Q: What is the target, and where is its site?

A: It is an Rha family transcriptional regulator from Pseudomonadaceae, possibly just one domain of it. The site is mostly helical surface, with a few loop residues. All structures and outcomes here come from computation, with no experiment to confirm them.

Q: The target sequence is: MEQVHRAIHEAVLEAGPKQLAHLMGMSHTALLNRSNPNDDSHRLNLEQFLQILVHSKNVEPLEHLANTLGYALVPQARPASKNLIEALVHLAAEYGDVSRLVHDALADGRVSPFEKANIQKEIGHVRQSLLVLEESVKAA

The starting nanobody is: EVQLQASGGGLVQAGGSLRLSCAASRSISDFILVGWYRQAPGKQRELVASIILEWTKTYPDSVKGRFAISRDNAENTVYLQMNSLKPEDTAVYYCNTMDYNRRDFWGQGTQVTVSS

Modelled complex:
Amino acid sequence: MEQVHRAIHEAVLEAGPKQLAHLMGMSHTALLNRSNPNDDSHRLNLEQFLQILVHSKNVEPLEHLANTLGYALVPQARPASKNLIEALVHLAAEYGDVSRLVHDALADGRVSPFEKANIQKEIGHVRQSLLVLEESVKAA
Amino acid sequence: EVQLQASGGGLVQAGGSLRLSCAASRSISDFILVGWYRQAPGKQRELVASIILEWTKTYPDSVKGRFAISRDNAENTVYLQMNSLKPEDTAVYYCNTMDYNRRDFWGQGTQVTVSS
């Protein structure tokens, strides 16, 4: 937990404690006291911890907390939503590209390492397009 | 990119109410944070209300119980309902969003003036 408290303190200092306090709607003094790793009498609540992570744009405190519990953070892709029909059409185009690459790769009876890499890359494009569609459904 | 259009400001008597609107050019479901800030002449910009992750609402003590933030995903609009207005609420009010890639977007301000 000492690493987590230091990471919180560093996130506050790096973001600028005065500016961060204004963004969070709390006093500069209260923020410094509650984020001080050497002050046992002051505590952040869960909402304040979340606000520090979001406004400082620094997730190291959360990463250290996860590591202390034996977990690692993995960034989750959240692409911007688009028009629902546009998202669907784009997904269909990317899927068609995968089908074409596989068809072309099998034309000579085997798939080269170069062709495997290209197919895997295009599969990644399909995965991204599916995430965009998912976000677009939520926004509709 | 994201364009934010704030409206609903104006002149109001103390004790009155106003509702501010912030229309976004993109779905507000794309944002981890939506919020309202204000800046009075000679003062620093301060939080008025925010929503993080669609459910965590935060208000400073100066407005708690009087102001309410809300969002309407169908209209891509963030609202600030301001009740029991006081002369010290006089300021330019700004809407703000942050997307999941941590990019901040700010709207043009709308003036709120509360006369005694």
């Amino acid at each position: 937990m000492e690493q987590v408290h230091r990471a919180i303190h560093e996130a506050v200092l790096e973001a600028g404690p005065k500016q961060l306090a204004h963004l969070m709607g709390m006093s500069h003094t209260a923020l410094l006291n509650r984020s001080n790793p050497n002050d046992d009498s002051h505590r952040l609540n869960l909402e304040q911890f979340l606000q520090i992570l979001v406004h400082s744009k620094n997730v190291e405190p959360l990463e250290h907390l996860a590591n202390t519990l034996g977990y690692a953070l993995v960034p989750q892709a959240r692409p911007a939503s688009k028009n629902l029909i546009e998202a669907l059409v784009h997904l269909a185009a990317e899927y068609g590209d995968v089908s074409r690459l596989v068809h072309d790769a099998l034309a000579d009876g085997r798939v080269s390492p170069f062709e495997k890499a290209n197919i895997q890359k295009e599969i990644g494009h399909v995965r991204q397009s599916l995430l965009v569609l998912e976000e677009s459904v939520k926004a509709a | 990119e994201v364009q934010l259009q704030a409206s609903g400001g104006g002149l109001v008597q103390a004790g009155g109410s106003l509702r501010l609107s912030c229309a976004a050019s993109r779905s507000i479901s794309d944002f981890i944070l939506v919020g309202w800030y204000r800046q009075a002449p000679g003062k620093q910009r301060e939080l008025v209300a925010s929503i993080i992750l669609e459910w965590t609402k935060t208000y400073p003590d100066s407005v708690k119980g009087r102001f309410a933030i809300s969002r309407d995903n169908a209209e891509n609009t963030v609202y600030l309902q301001m009740n029991s207005l006081k002369p010290e609420d006089t300021a330019v009010y700004y809407c703000n969003t942050m997307d999941y890639n941590r990019r901040d977007f700010w709207g043009q301000g709308t003036q709120v003036t509360v006369s005694s």

With each chain numbered sequentially, not by an antibody scheme, how do the two meet?

A: The nanobody's framework lies against target residues 22 to 25, and CDR2 against the helix carrying Glu47, Leu50 and Gln51. CDR3 reaches target Val54, Lys57 and Arg78, while CDR1 meets Val54, Ala80 and Ser81. This is the first working design, meaning the best so far, which each new design is built on and compared with.

Q: Is complex formation predicted to be favoured or disfavoured by I52V?

A: Neither; it is about the same. In CDR2, Ile52 rests against target Leu50 and Gln51. Valine, one carbon shorter, keeps only Leu50, and binder Arg26 also leaves target Ala80. Those contacts seem to matter little here, and the working design keeps isoleucine.

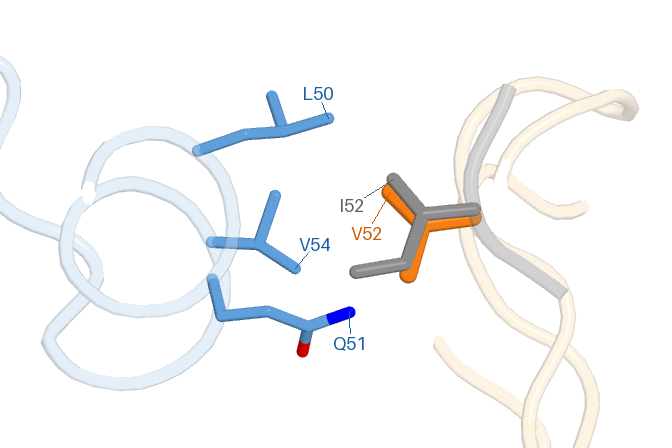
I52V beside target Leu50, Gln51 and Val54, with the old side chain gray, the new one orange and target residues blue. Here and below, any dashes link polar atoms that lie close in one sampled model; a bond that most other predictions lack is treated as absent in the text.

Q: Does D30F sacrifice predicted binding strength?

A: Yes, it does. Asp30, in CDR1, touches target Ala80 and hydrogen-bonds to both the side chain and backbone of Ser81. Phenylalanine cannot make those bonds, which may explain the loss, though the variant has no reliable placement on the target. The edit is dropped.

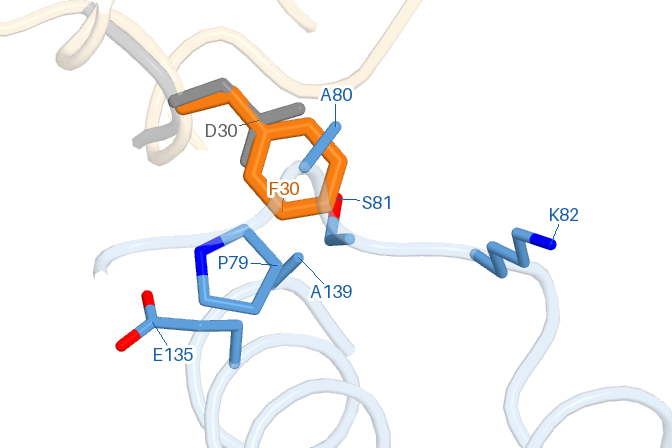
D30F laid onto the earlier design's pose, near target Ala80, Ser81 and Glu135.

Q: Suppose D30P+R102D were present. Would the nanobody be a poorer binder in the model?

A: Yes, a far poorer one, and its position becomes uncertain. Proline gives up the bonds from Asp30 to target Ser81. In CDR3, Arg102 lies along target Lys57 and bonds to it through the backbone. Aspartate might seem a match for lysine, but its short, charged side chain probably covers that surface poorly. Neither edit is kept.

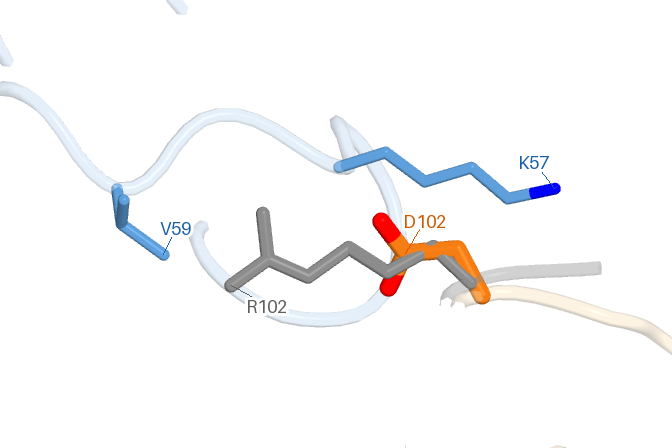
R102D near target Lys57 and Val59.

Q: For L33I+Y100P, which way does predicted binding move?

A: Downward, so both are set aside. Leu33 in CDR1 only grazes target Val54 and His55, while Tyr100 in CDR3 leans on target Arg78. Proline removes that ring and constrains the loop backbone, a plausible cause, but with paired edits and no dependable pose the blame stays open.

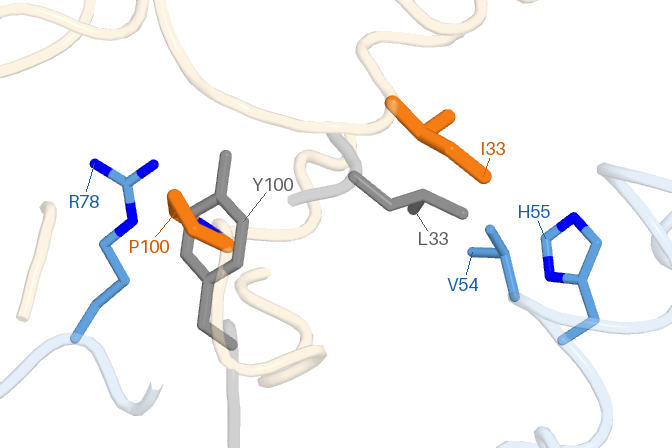
L33I+Y100P with target Val54, His55 and Arg78.

Q: Is R26F+T56S expected to hold the target more firmly than the working design does?

A: No, less firmly. Arg26 in CDR1 touches target Ala80, and Thr56 in CDR2 touches target Glu47. Phenylalanine replaces a flexible, charged side chain with a rigid ring, and serine removes a methyl group. Either could cost contact, but the modelled complex is too uncertain to say. Neither stays.

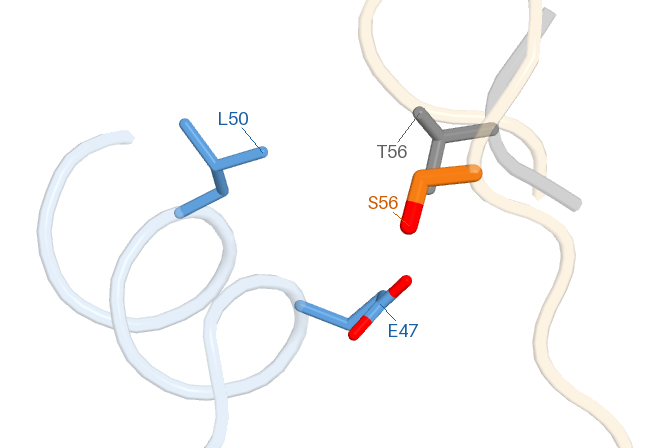
T56S beside target Glu47 and Leu50.

Q: Does Y100K weaken the computed interaction?

A: Yes, it weakens it. The ring of binder Tyr100 lies against target Arg78, and lysine would put a positive charge beside another. Repulsion is a reasonable guess, although the variant has no settled pose. Tyrosine remains.

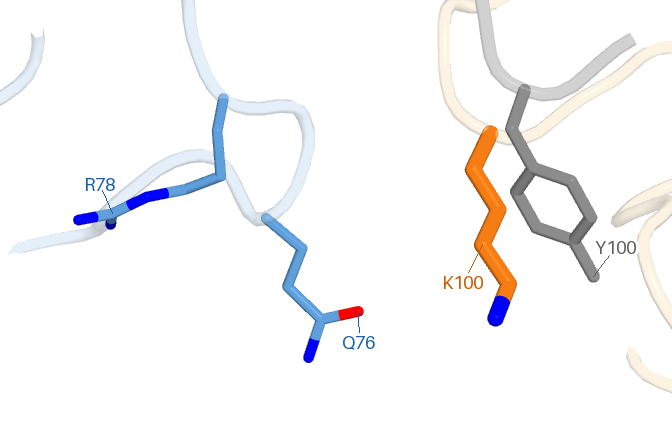
Y100K near target Gln76 and Arg78.

Q: Do the predictions favour or disfavour complex formation with D30P alone?

A: They disfavour it, and the placement is unreliable. Proline cannot reproduce the bonds from binder Asp30 to target Ser81, and it may distort CDR1. The loss is smaller than with D30P+R102D, suggesting that R102D does harm of its own there. Aspartate stays.

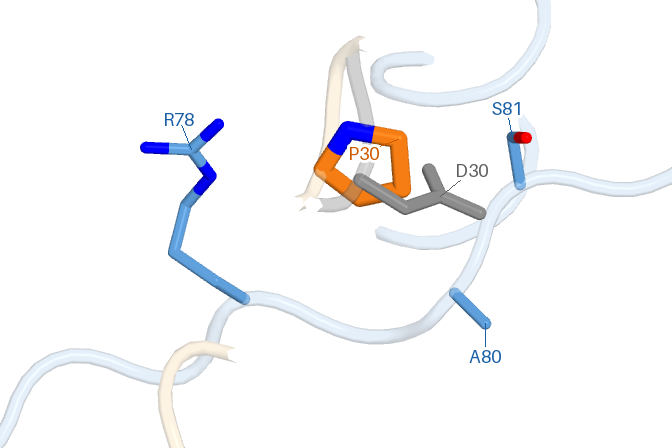
D30P laid onto the earlier design's pose, near target Arg78, Ala80 and Ser81.

Q: Does Y100D give up any modelled binding strength?

A: Yes, strength falls, so it is discarded. Aspartate could in principle pair with target Arg78, yet no trustworthy pose emerges. It may be too short to replace the contact made by binder Tyr100. Since lysine also loses, charge alone does not explain this position.

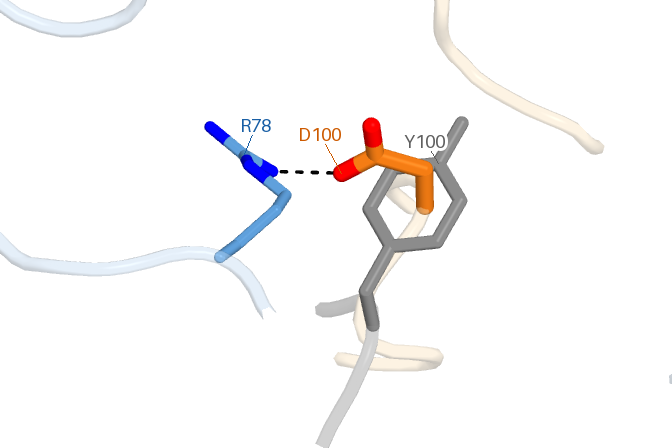
Y100D beside target Arg78.

Q: With S29I+D30P, would the predicted binder be poorer?

A: Yes, poorer. Ser29 in CDR1 only brushes target Arg78 and Ala139, and Asp30 supplies the bonds to target Ser81. The pose is unresolved, as with D30P alone, so the added hydrophobic isoleucine shows no sign of making up for proline. Both are dropped.

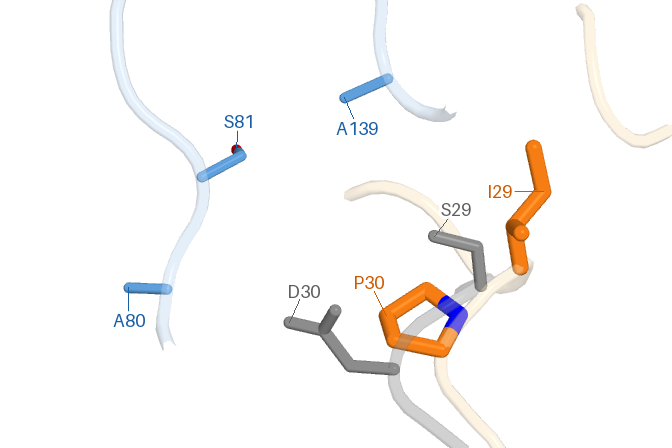
S29I+D30P near target Ala80, Ser81 and Ala139.

Q: In which direction does D30L+I52L shift computed binding?

A: Downward, with no clear docking position. Leucine at binder position 30 cannot bond to target Ser81 as aspartate does. At 52, it moves the branch point of a side chain resting on target Leu50 and Gln51. The effects cannot be separated, and neither edit is adopted.

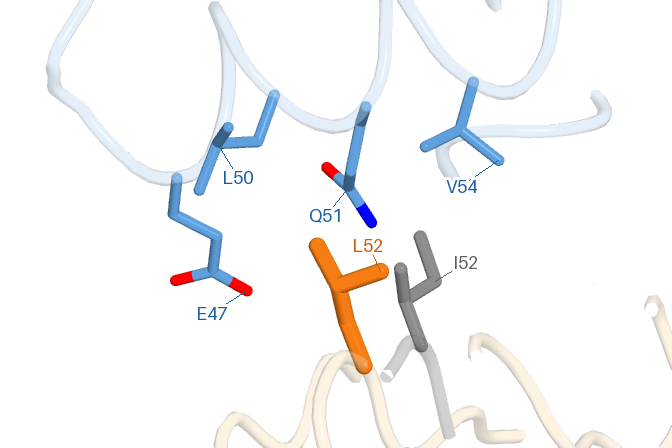
I52L among target Glu47, Leu50, Gln51 and Val54.

Q: Does S29Q+R102F leave the target more firmly bound in the prediction?

A: Yes, more firmly, and this becomes the working design. Binder Phe102 keeps arginine's backbone bond and contact with target Lys57, and also reaches Val59. A neutral ring plausibly suits valine and the lysine's hydrocarbon stem, while removing a like charge. Binder Gln29 merely skims target Lys138 and Ala139. The contacts point toward Phe102, but neither edit is isolated.

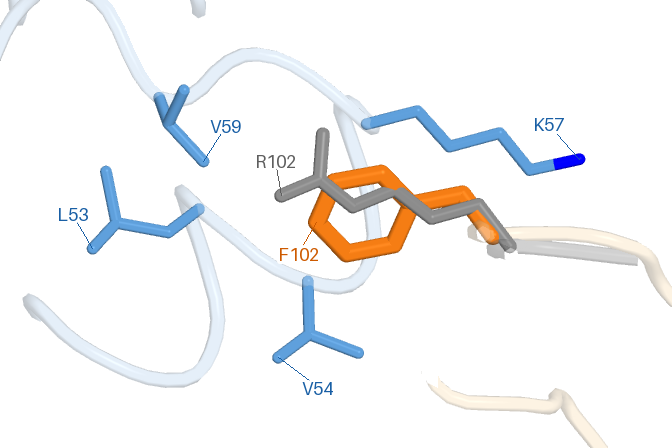
R102F beside target Leu53, Val54, Lys57 and Val59.

Q: Is Q29R+Y100P predicted to weaken the interaction?

A: Yes, it loosens. Binder Arg29 loses glutamine's faint touch on target Lys138 and Ala139, and Pro100 loses tyrosine's contact with target Arg78. Neither finds a lasting partner, and binder Asp30 stops bonding to target Ser81. That whole edge appears to disengage, and the pair is not kept.

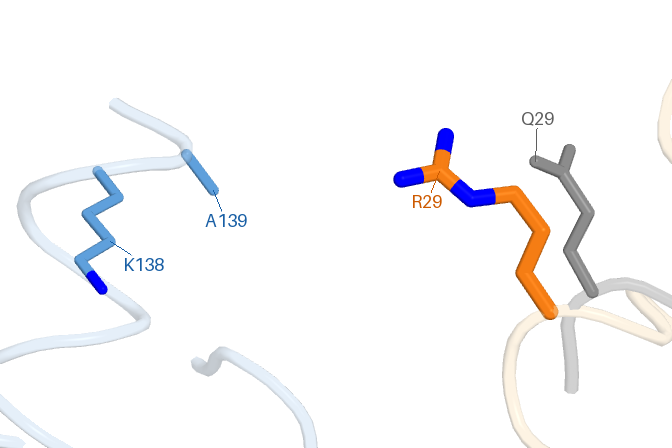
Q29R near target Lys138 and Ala139.

Q: Is the modelled complex favoured or disfavoured by D30L?

A: Disfavoured. Binder Asp30 touches target Ala80 and bonds to Ser81, whereas leucine only just reaches target Glu135. A nonpolar side chain apparently gains little in exchange for those polar contacts, so aspartate is retained.

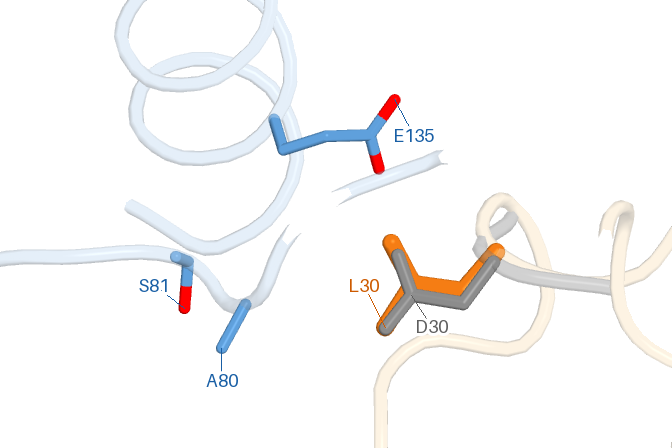
D30L with target Ala80, Ser81 and Glu135.

Q: Does T56I cost predicted binding strength?

A: No, strength improves, and Ile56 joins the working design. Threonine at this CDR2 position touches only target Glu47; isoleucine also covers Leu50 and Gln51. The larger nonpolar side chain probably fits the helix face better. Binder Ile52 gains target His55 and binder Thr58 gains target Met24, while binder Gln44 loses its bond to target His22 and binder Met98 leaves target Val54.

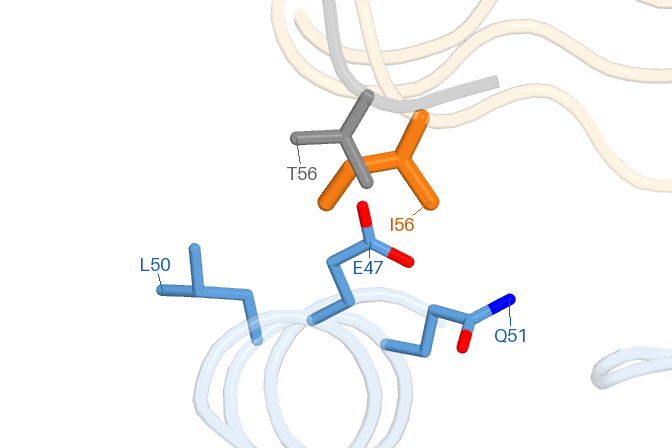
T56I against target Glu47, Leu50 and Gln51.

Q: Suppose M98N+D104F were present. Is a poorer binder expected?

A: Yes, a much poorer one, with no credible pose. Both CDR3 residues engage target Lys57: Met98 now lies against it, and Asp104 forms a salt bridge. Asparagine is shorter and more polar than methionine, and phenylalanine has no charge. Stripping these partners from the lysine is a likely cause, though each edit's share is unknown. Both are rejected.

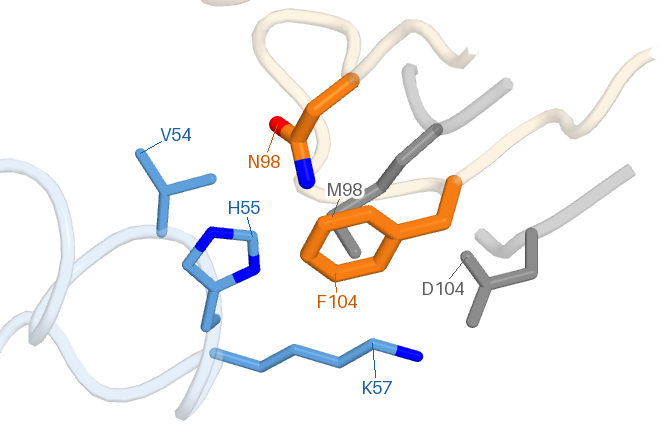
M98N+D104F near target Val54, His55 and Lys57.

Q: Which way does Q29K+M98Y take binding in the model?

A: Downward, despite new hydrogen bonds. Binder Lys29 bonds to the backbone of target Lys138, which glutamine only skims. Binder Tyr98 meets target Val54 and bonds to His55, but abandons methionine's contact with Lys57. Binder Ile52 loses target Val54, and framework contacts around target Leu23 rearrange. The bulky ring may shift the fit, but the contacts give no clear explanation. The working design is unchanged.

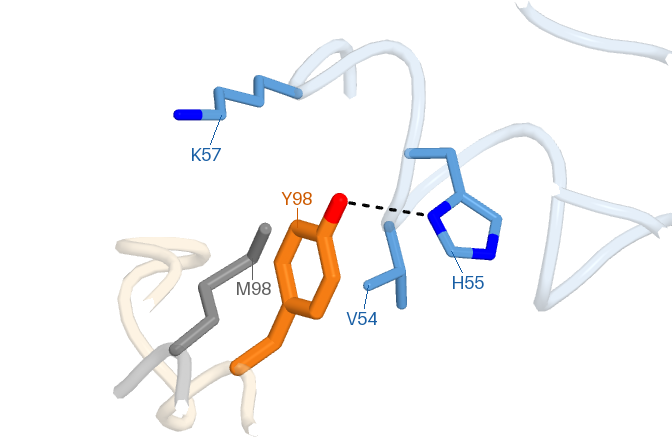
M98Y beside target Val54, His55 and Lys57.

Q: Is the target predicted to be held more firmly with I52V+Y100Q?

A: Yes, more firmly, and both edits carry forward. Binder Gln100 hydrogen-bonds to target Arg78, where tyrosine simply rests against it. Val52 keeps isoleucine's current contacts with target Gln51, Val54 and His55. Binder Leu33, Leu53 and Trp55 gain target His55, Val54 and Leu50 respectively, while binder Arg26 leaves target Ala80 and Asp30 loses its bonds to Ser81.

I52V alone is neutral in the starting design, which hints at glutamine's role, but the background differs, so the credit remains shared.

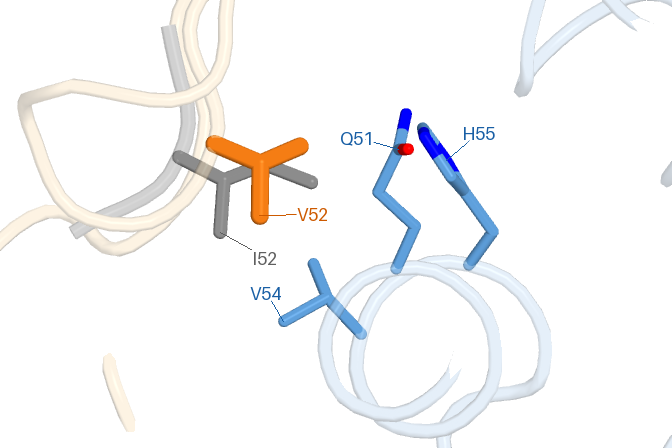
I52V against target Gln51, Val54 and His55.

Q: Does T58V+F102M weaken the predicted interaction?

A: Yes, it does. In CDR2, valine keeps Thr58's contact with target Met24 but lacks the hydroxyl that bonds to Gln51. Binder Met102 still holds target Lys57 but misses Val59, which phenylalanine reaches. Either loss could matter, and binder Met98 regaining target Val54 does not compensate. Neither edit is taken up.

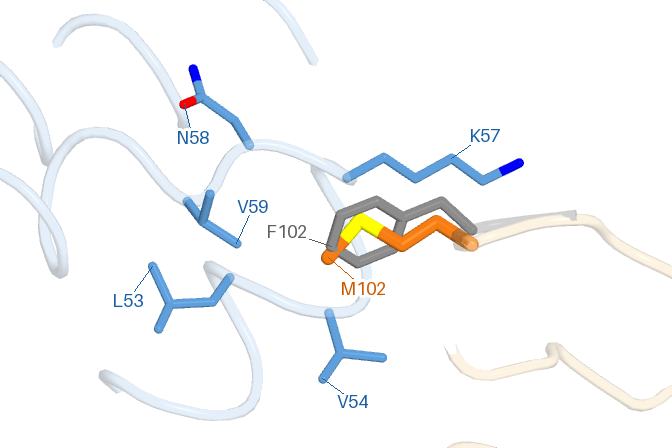
F102M near target Val54, Lys57 and Val59.

Q: Which design is best overall?

A: The one carrying S29Q+I52V+T56I+Y100Q+R102F. It is predicted to bind far better than the start, with moderate confidence in the interface.

Its sequence is: EVQLQASGGGLVQAGGSLRLSCAASRSIQDFILVGWYRQAPGKQRELVASIVLEWIKTYPDSVKGRFAISRDNAENTVYLQMNSLKPEDTAVYYCNTMDQNFRDFWGQGTQVTVSS

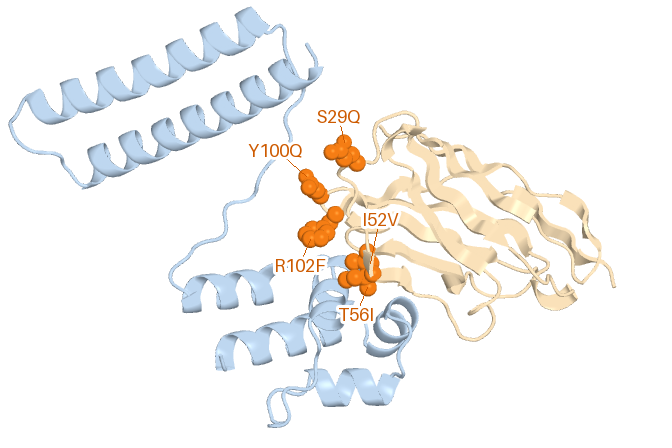
The final complex, with the target pale blue, the binder pale orange and side chains that differ from the start as orange spheres.

Q: What does this target want from a binder?

A: The predictions favour nonpolar coverage of the helix from target Glu47 to His55, supplied by binder Ile32, Leu33, Val52, Leu53, Trp55 and Ile56. Isoleucine over threonine at 56 is the clearest single gain. Binder Thr58 adds a hydroxyl for target Gln51, while framework Tyr37 and Leu47, never varied, cover the patch at target His22 and Leu23.

In CDR3, they favour surrounding target Lys57 with Met98, a negative charge at 104 and an aromatic ring at 102 that also reaches target Val59. Neutral, polar glutamine at binder position 100 appears to suit target Arg78. These preferences rest on paired edits, so they are less certain.

They disfavour lysine or aspartate at binder position 100, and designs with proline there, aspartate at 102 or fewer partners for target Lys57. Phenylalanine, leucine and proline all fare worse than aspartate at binder position 30, although the best design does without its bonds to target Ser81. Extra hydrogen bonds alone do not ensure better predicted binding.